Substitutions in an antibody Fv directed at a tRNA-intron lyase

The target is tRNA-intron lyase from Nosema bombycis, or possibly one domain of it: MVSLKSYAESLGFFVSDGFKYGVDLLLYTDHPSKVHSKYALLLDRNQSFFEIVAIQRVCCSVNKRLIFVKENEGKYEFYWIRRSINLNKKWDE

The starting binder is an antibody Fv: VH: QVQLVESGAEVKKPGSSVKVSCKASGGTFSRSGFSWVRQAPGQGPEWMGGITPRFGTIKYAPKFQGRVTITADDFAGTVYMELSSLRSEDTAMYYCAKLPDFFFDLTPDVWGKGTTVTVSS VL: QSVLTQPPSVSAAPGQKVTISCSGSSSNIGGNFVSWYQQLPGTAPKLLIYDNNYRPSGIPDRFSGSKSGTSATLGITGLQTGDEADYYCGTEDFGGSDYYVFGGGTKLTVL

The two are predicted to dock like this:
């Protein structure tokens, strides 16, 4: 099974940990010394709606795209969360 | 640095089809995304669609859905756009453009010089 | 008629500042990142600003971008005659299928 980090690197991204933003990984389109990270990857661990909303608010404030990642049978599925999640609604699949 | 070269200008009759090619060089084609954008005389650009060959995404603007086909040939390093059922309002400059990455960003980043398609009877 | 609305023209004297607005909706500007393009006469558009306010390498810092709600703004200070061009905003739209949209354009005249 390919790790999410290894998979993202195989696509051509530079990768760092996303601990500071409450996410798993940060993706860069060039060396991190030259550009800001563009994507924040959050692996599905059955987070609560509140947890996801908080992460999305942080990502929006620093112009990062929050990508929710599901793992199915050794393959990754990627979902871009494009706007703030309403606390009264489920994350849209 | 990626360079993009579109195929030569074409003159077509209404009702026919056109296929424009775009040769990409100076980068890794399989790790790139591409889009097609057209611009009619005196008008703003119109995004037609985009493709990410490695990730496998193909998207079309609603206006062109059903008339446009975008394909890629990794071996040739070439992206293609075919527009069918041509009308006079399809007369425009057609640009290929590289996307900033091959993931979710559809933004046309680096643009070719464009090629003219003229539809007249 | 464009999904993104820009004023058709703006003008200012050399050395002055100008702003160009771009109005959209929650399914485009409100939920996505905005780019700006400069198109000099007889040339292809050139990326000027991306991700709302970032400049590609080689773009001078007198060009700036900002976004608030469903609107975006391009700012140009220290206007030069070479800035005379058409300017377009662009962003993704996800109101239906995902696709990219441009504004109708703004012609900048430097008097």
């Amino acid at each position: 099974m390919v790790s999410l980090k290894s998979y993202a690197e195989s696509l051509g991204f530079f990768v760092s940990d996303g601990f500071k933003y409450g996410v798993d990984l940060l993706l860069y389109t060039d060396h991190p010394s030259k550009v800001h990270s563009k994507y924040a990857l959050l692996l599905d661990r059955n987070q609560s709606f509140f947890e996801i909303v908080a992460i999305q608010r942080v990502c929006c404030s620093v112009n990062k795209r929050l990508i929710f990642v599901k793992e199915n049978e050794g393959k990754y599925e990627f979902y871009w969360i494009r706007r703030s999640i309403n606390l009264n609604k489920k994350w849209d699949e | 640095q990626v360079q993009l070269v579109e195929s030569g200008a074409e003159v077509k009759k209404p009702g026919s089809s056109v296929k424009v090619s775009c040769k990409a060089s100076g980068g890794t084609f399989s790790r790139s995304g591409f889009s097609w954008v057209r611009q009619a005389p005196g008008q703003g650009p119109e995004w037609m669609g985009g493709i990410t060959p490695r990730f496998g995404t193909i998207k079309y603007a609603p206006k062109f859905q059903g008339r446009v086909t975008i394909t890629a040939d990794d071996f040739a390093g070439t992206v293609y756009m075919e527009l069918s059922s041509l009308r006079s309002e399809d007369t425009a400059m057609y640009y290929c453009a590289k996307l900033p990455d091959f993931f979710f960003d559809l933004t046309p980043d680096v643009w070719g010089k464009g090629t003219t398609v003229t539809v007249s009877s | 008629q464009s999904v993104l609305t820009q004023p058709p023209s703006v003008s200012a004297a050399p050395g002055q500042k100008v702003t160009i607005s771009c109005s959209g909706s929650s399914s485009n500007i409100g939920g996505n990142f905005v780019s700006w393009y400069q198109q000099l006469p007889g040339t292809a558009p050139k990326l000027l600003i991306y991700d709302n306010n970032y400049r590609p390498s080689g773009i001078p810092d007198r060009f700036s971008g900002s976004k608030s709600g469903t609107s975006a703004t391009l700012g140009i200070t220290g206007l030069q005659t070479g800035d005379e061009a058409d300017y377009y905003c662009g962003t993704e739209d996800f109101g239906g299928s995902d696709y990219y949209v441009f504004g109708g354009g703004t012609k900048l005249t430097v008097l």

Heavy and light chain residues carry the prefixes H: and L:, and target residues have none. Numbering is sequential along each chain. Every structure and outcome here comes from prediction, and nothing has been measured.

The site combines hydrophobic and basic surfaces. In CDR-H3, H:F103 and H:F104 together cover the target's F13, Y39, I67, F78 and W80. Nearby, K38 pairs with H:D101 and H:D105, R65 with H:D105 and L:D51, and R82 with L:E92 and L:D98. Each trial modifies the best design so far, called the baseline, and is compared with it.

Trial 1 makes H:D105->K. The aspartate lies against K38, forms salt bridges with K38 and R65, and has a backbone hydrogen bond to Y39. The substitution is predicted to render the binder far less potent, and it is discarded. No reliable bound arrangement emerges, probably because lysine puts a positive charge between two basic target residues.

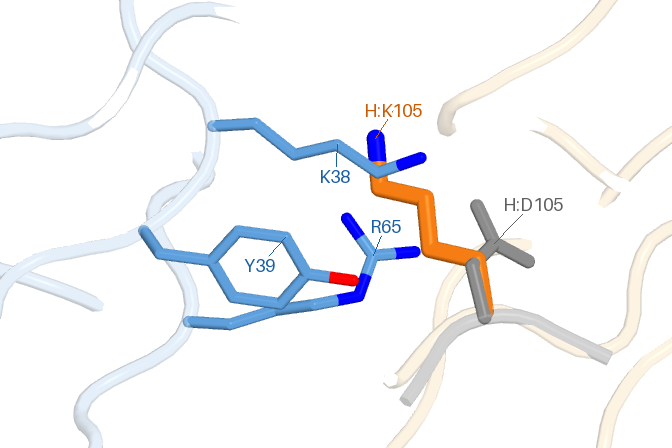
H:D105->K overlaid on the baseline pose, with the old side chain gray, the new one orange, and the target's K38, Y39 and R65 blue. Dashes in these pictures mark polar contacts in a single prediction; the description keeps to bonds found in a majority of the models.

Trial 2 makes H:D105->N, replacing the same partner of K38 and R65 with a neutral amide. So altered, the binder is expected to bind far less readily, and the aspartate stays. Again the complex cannot be modelled with confidence. Asparagine is nearly the same size as aspartate, which suggests that the negative charge itself matters.

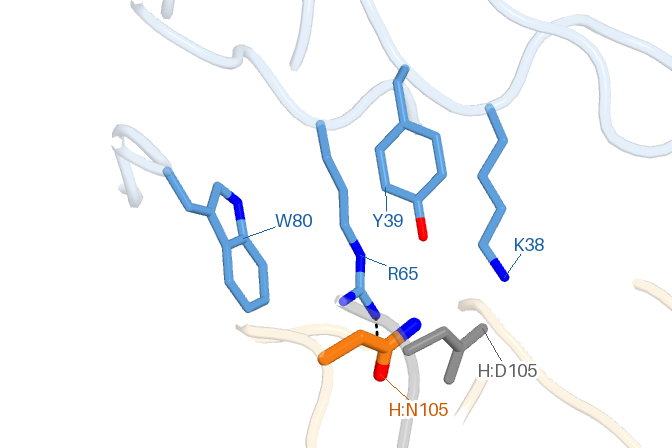
H:D105->N with the target's K38, Y39, R65 and W80.

Trial 3 makes L:F33->L in CDR-L1, where the ring rests on N63, R65 and W80. Given this substitution, the binder is predicted to bind worse, so the baseline stands. Leucine reaches only N63. L:D51 also loses its salt bridge to R65, although L:E92 gains one and L:N52 hydrogen bonds to N63. A broad ring probably covers the arginine and tryptophan better than a branched side chain can.

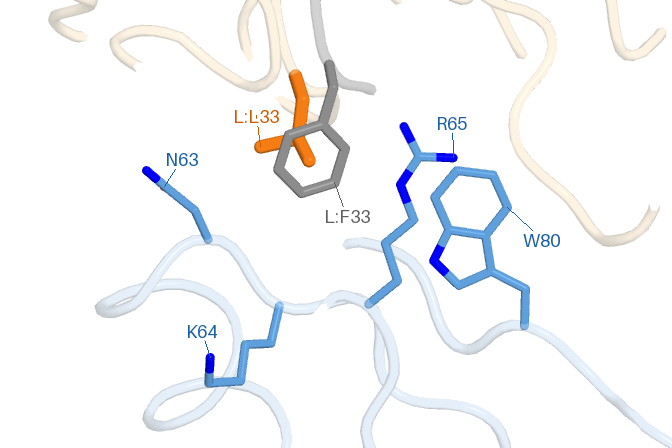
L:F33->L with the target's N63, K64, R65 and W80.

Trial 4 makes H:F104->G. The phenylalanine contacts Y39, I67, F78 and W80, and its backbone bonds to Y39. The computed effect on binding is negative, and the substitution is dropped. The binder shifts, glycine makes only a backbone hydrogen bond to R82, and both H:D101 and H:D105 lose their salt bridges to K38. The ring seems both to fill the hydrophobic patch and to hold the loop's charges in register.

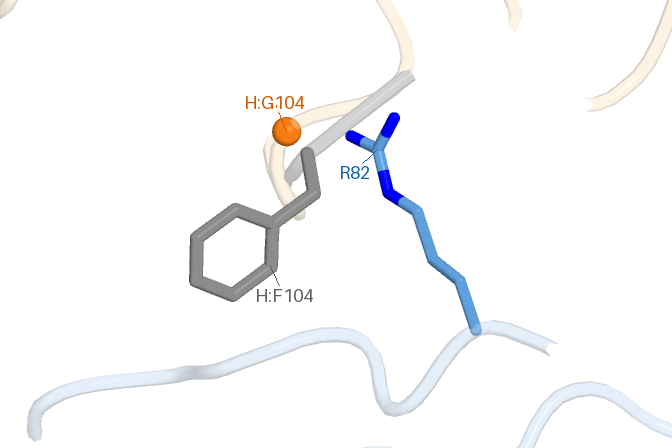
H:F104->G with the target's R82, the earlier binder overlaid on the new pose.

Trial 5 combines H:F102->I and L:G30->E. The phenylalanine touches L11, G12 and F13, while the glycine has no lasting contact. Taken as a whole, the variant is predicted to bind more tightly, and it becomes the baseline. Isoleucine touches only L11, and the glutamate forms a salt bridge with R83. H:F55 moves from F78 to L11, H:R31 also meets L11, and H:D101 reaches T29. The gain could come from the repacking, the added charge pair or both.

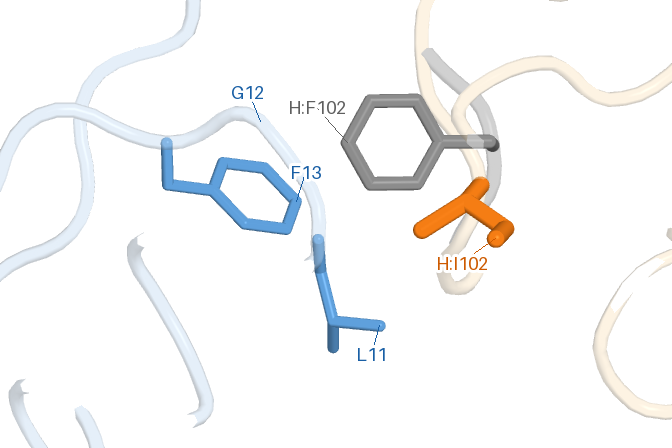
H:F102->I with the target's L11, G12 and F13.

Trial 6 makes H:D105->E, lengthening the acid that bridges K38 and R65 by one methylene group. If it is introduced, the predicted verdict for binding is severe impairment, so aspartate is retained. Glutamate keeps the salt bridges but now lies against R65 and W80, without the backbone bond to Y39. Farther off, H:R54, H:F55 and H:D101 lose contacts with S10, L11 and T29, respectively. Charge appears insufficient here, as the extra length may disturb how the heavy chain sits.

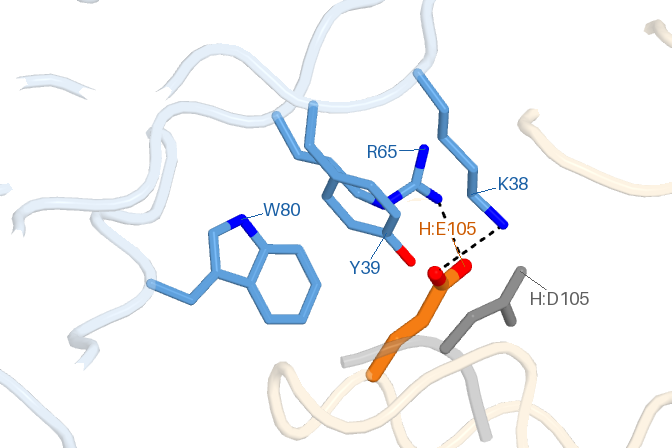
H:D105->E with the target's K38, Y39, R65 and W80.

Trial 7 combines H:R31->I in CDR-H1 and L:F94->I in CDR-L3. The arginine bonds to the backbone of S10 and touches L11 and G12, while the phenylalanine rests on R82. In the prediction, the pair renders the binder neither more nor less potent, and neither substitution is kept. The isoleucines still touch L11 and R82, respectively, though H:D105 loses its backbone bond to Y39. Simple packing may suffice at both positions, or opposing effects may cancel.

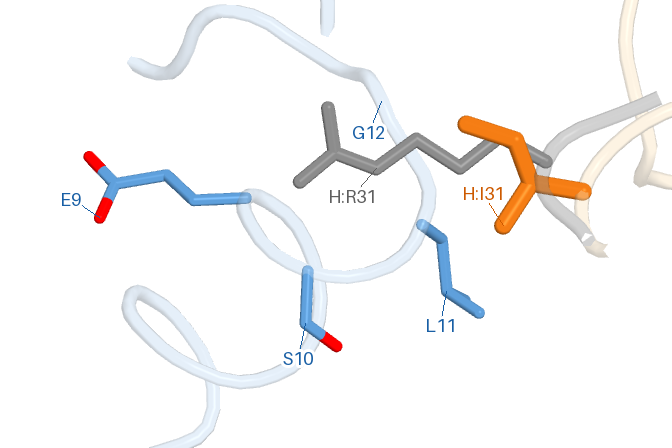
H:R31->I with the target's E9, S10, L11 and G12.

Trial 8 makes H:P100->Y in CDR-H3, where proline only grazes K38. Carrying tyrosine, the binder is expected to bind more readily, and this variant becomes the baseline. The new ring settles against T29. Backbone hydrogen bonds appear from H:F104 to R65 and from L:D51 to N63, while the bond from H:D105 to Y39 and the contact of L:E92 with W80 lapse. Tyrosine probably buries more surface, and removing proline may also let the loop adjust.

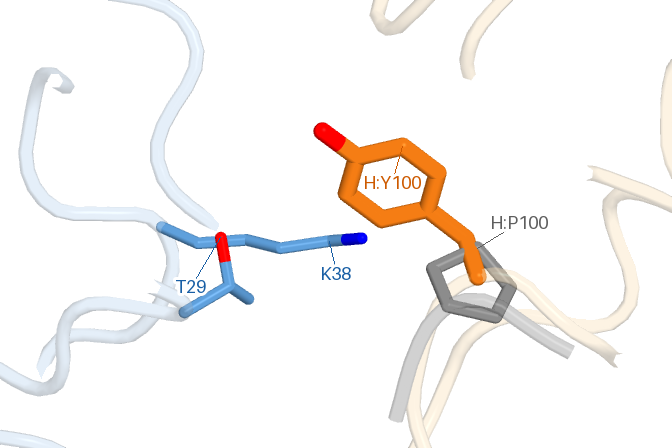
H:P100->Y with the target's T29 and K38.

Trial 9 makes L:N32->G in CDR-L1, where asparagine brushes W80 and R82. Given glycine, the binder is predicted to bind about as well, and the baseline is unchanged. Glycine makes no stable contact. The H:D105 bond to Y39 and the L:E92 contact with W80 return, and the H:F104 bond to R65 disappears. The asparagine side chain apparently contributes little.

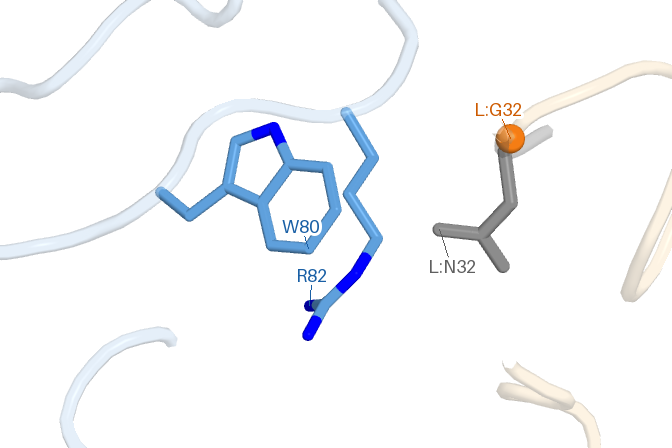
L:N32->G with the target's W80 and R82.

Trial 10 makes L:E92->D in CDR-L3, where glutamate forms a salt bridge with R82. The modelled effect on binding is strongly negative, so glutamate stays. Aspartate has no persistent contact with the target, probably because its carboxylate falls short. As at H:D105, the two acids are not interchangeable, but here the longer one is preferred.

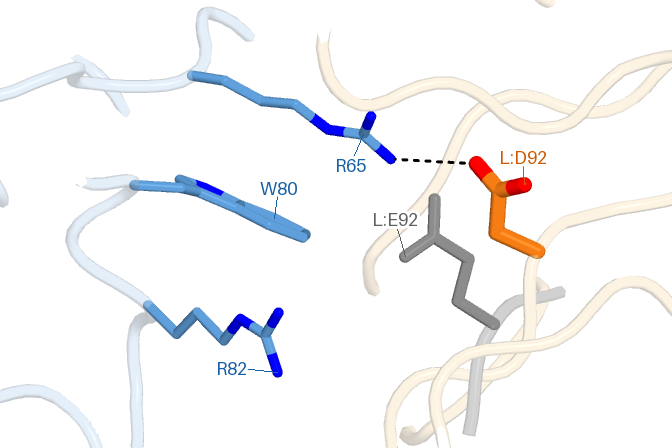
L:E92->D with the target's R65, W80 and R82.

Trial 11 makes H:S32->L at a CDR-H1 position with no regular target contact. Taken alone, this variant is expected to bind about as tightly as the baseline, and it is not carried forward. Leucine likewise finds no partner, which may explain the indifference. The salt bridge from L:E30 to R83 disappears without evident cost.

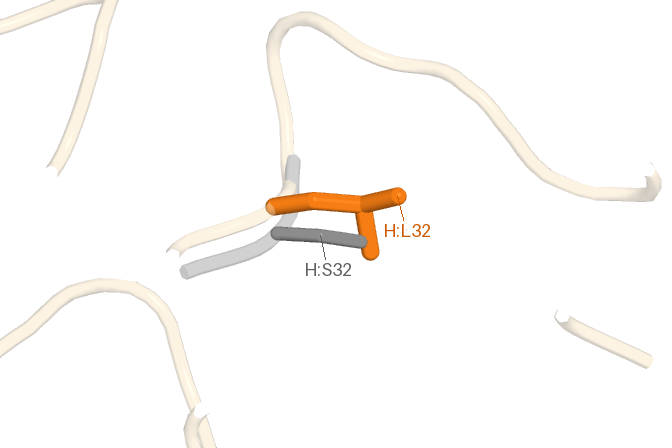
H:S32->L, with no target residue near enough to be drawn.

Trial 12 makes L:Y50->M at a framework position that lightly touches V35. If methionine is introduced, the computed verdict for binding is impairment, and tyrosine is kept. Methionine only skims K38, and L:Y54 loses contact with H36, although H:D105 regains its backbone bond to Y39. The tyrosine may support the neighbouring CDR-L2, since its own slight contact hardly explains the result.

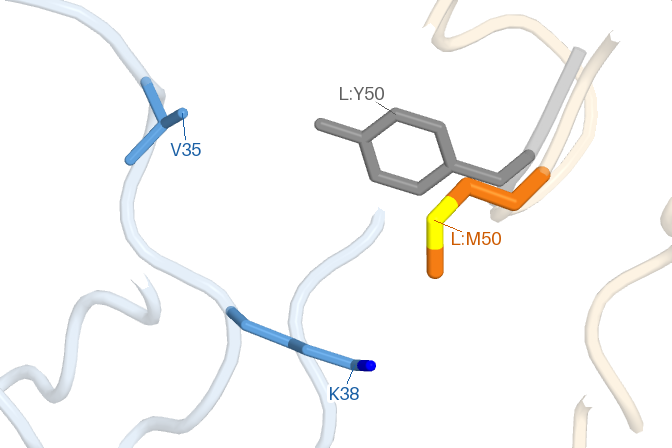
L:Y50->M with the target's V35 and K38.

Trial 13 combines L:F33->V and L:D98->L. The phenylalanine covers N63, R65 and W80, and the CDR-L3 aspartate pairs with R82. Together the substitutions are predicted to render the binder far less potent, and both are discarded. No dependable model of the complex results. Losing an aromatic surface and a charge pair is a plausible cause, consistent with trial 3, but their shares cannot be separated.

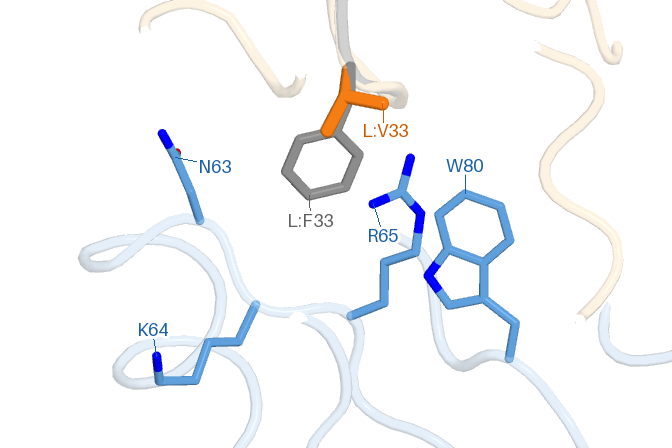
L:F33->V overlaid on the baseline pose, with the target's N63, K64, R65 and W80.

Trial 14 makes H:L99->R in CDR-H3, where leucine has no sustained contact with the target. With arginine in place, the binder is expected to bind more readily, and the variant becomes the baseline. Arginine makes no sustained contact either. Elsewhere, H:T57 gains packing against E93, H:I102 against L11 and H:F104 against Y79. Meanwhile H:R54 leaves L11, H:F104 loses its bond to R65, and L:E92 exchanges R82 for K89. The benefit may arise indirectly through loop shape, but the contacts do not establish how.

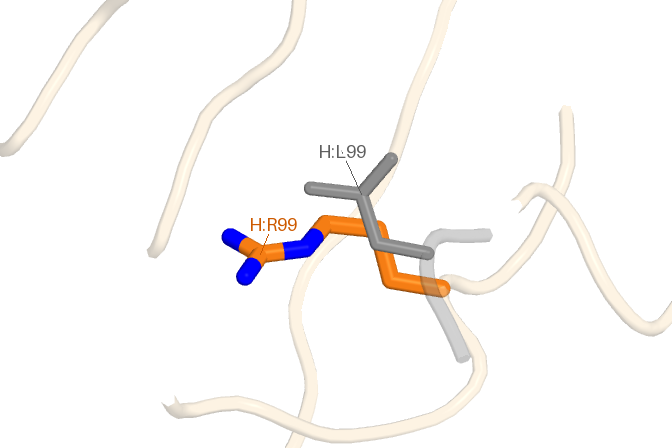
H:L99->R, with no target residue near enough to be drawn.

Trial 15 makes L:D51->M in CDR-L2. The aspartate forms a salt bridge with R65 and a backbone hydrogen bond to N63. Given methionine, the binder is predicted to bind far worse, and the baseline stands. The variant cannot be placed reliably on the target. Methionine offers R65 no countercharge, which probably accounts for much of the loss.

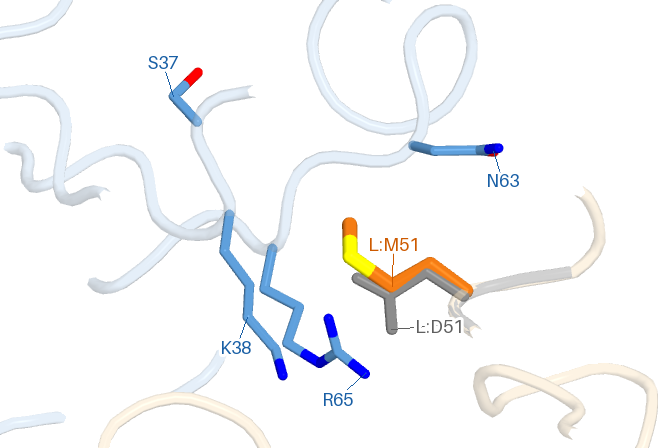
L:D51->M overlaid on the baseline pose, with the target's S37, K38, N63 and R65.

The best design overall carries H:L99->R, H:P100->Y, H:F102->I and L:G30->E. It is predicted to bind far better than the starting design, through a confidently modelled interface.

Its sequence is: VH: QVQLVESGAEVKKPGSSVKVSCKASGGTFSRSGFSWVRQAPGQGPEWMGGITPRFGTIKYAPKFQGRVTITADDFAGTVYMELSSLRSEDTAMYYCAKRYDIFFDLTPDVWGKGTTVTVSS VL: QSVLTQPPSVSAAPGQKVTISCSGSSSNIEGNFVSWYQQLPGTAPKLLIYDNNYRPSGIPDRFSGSKSGTSATLGITGLQTGDEADYYCGTEDFGGSDYYVFGGGTKLTVL

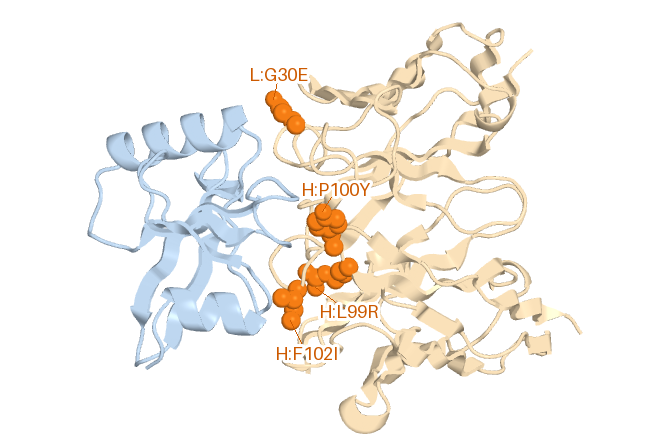
The final complex, with the target pale blue, the binder pale orange, and the side chains that differ from the start as orange spheres.

Against this target, the predictions favor an aromatic core bordered by precisely placed acids. H:F103 and H:F104 cover the patch around Y39, I67 and F78, and in the final model they also reach W91. L:F33 spans N63, R65 and W80, and tyrosine at H:100 adds contact with T29. Among the acids, H:D101 pairs with K38, H:D105 with K38 and R65, and L:D51 with R65. L:E92 and L:D98 serve R82 in the starting model and K89 in the final one. Length matters along with charge, with aspartate favored at H:105 and glutamate at L:92.

The predictions also favor arginine at H:99, apparently indirectly, and H:I102 with L:E30 as a pair, although the salt bridge to R83 does not persist. They argue against shrinking the rings at H:F104 and L:F33, replacing L:Y50 with methionine, removing the charge of H:D105 or L:D51, and assuming that one acid can stand in for the other.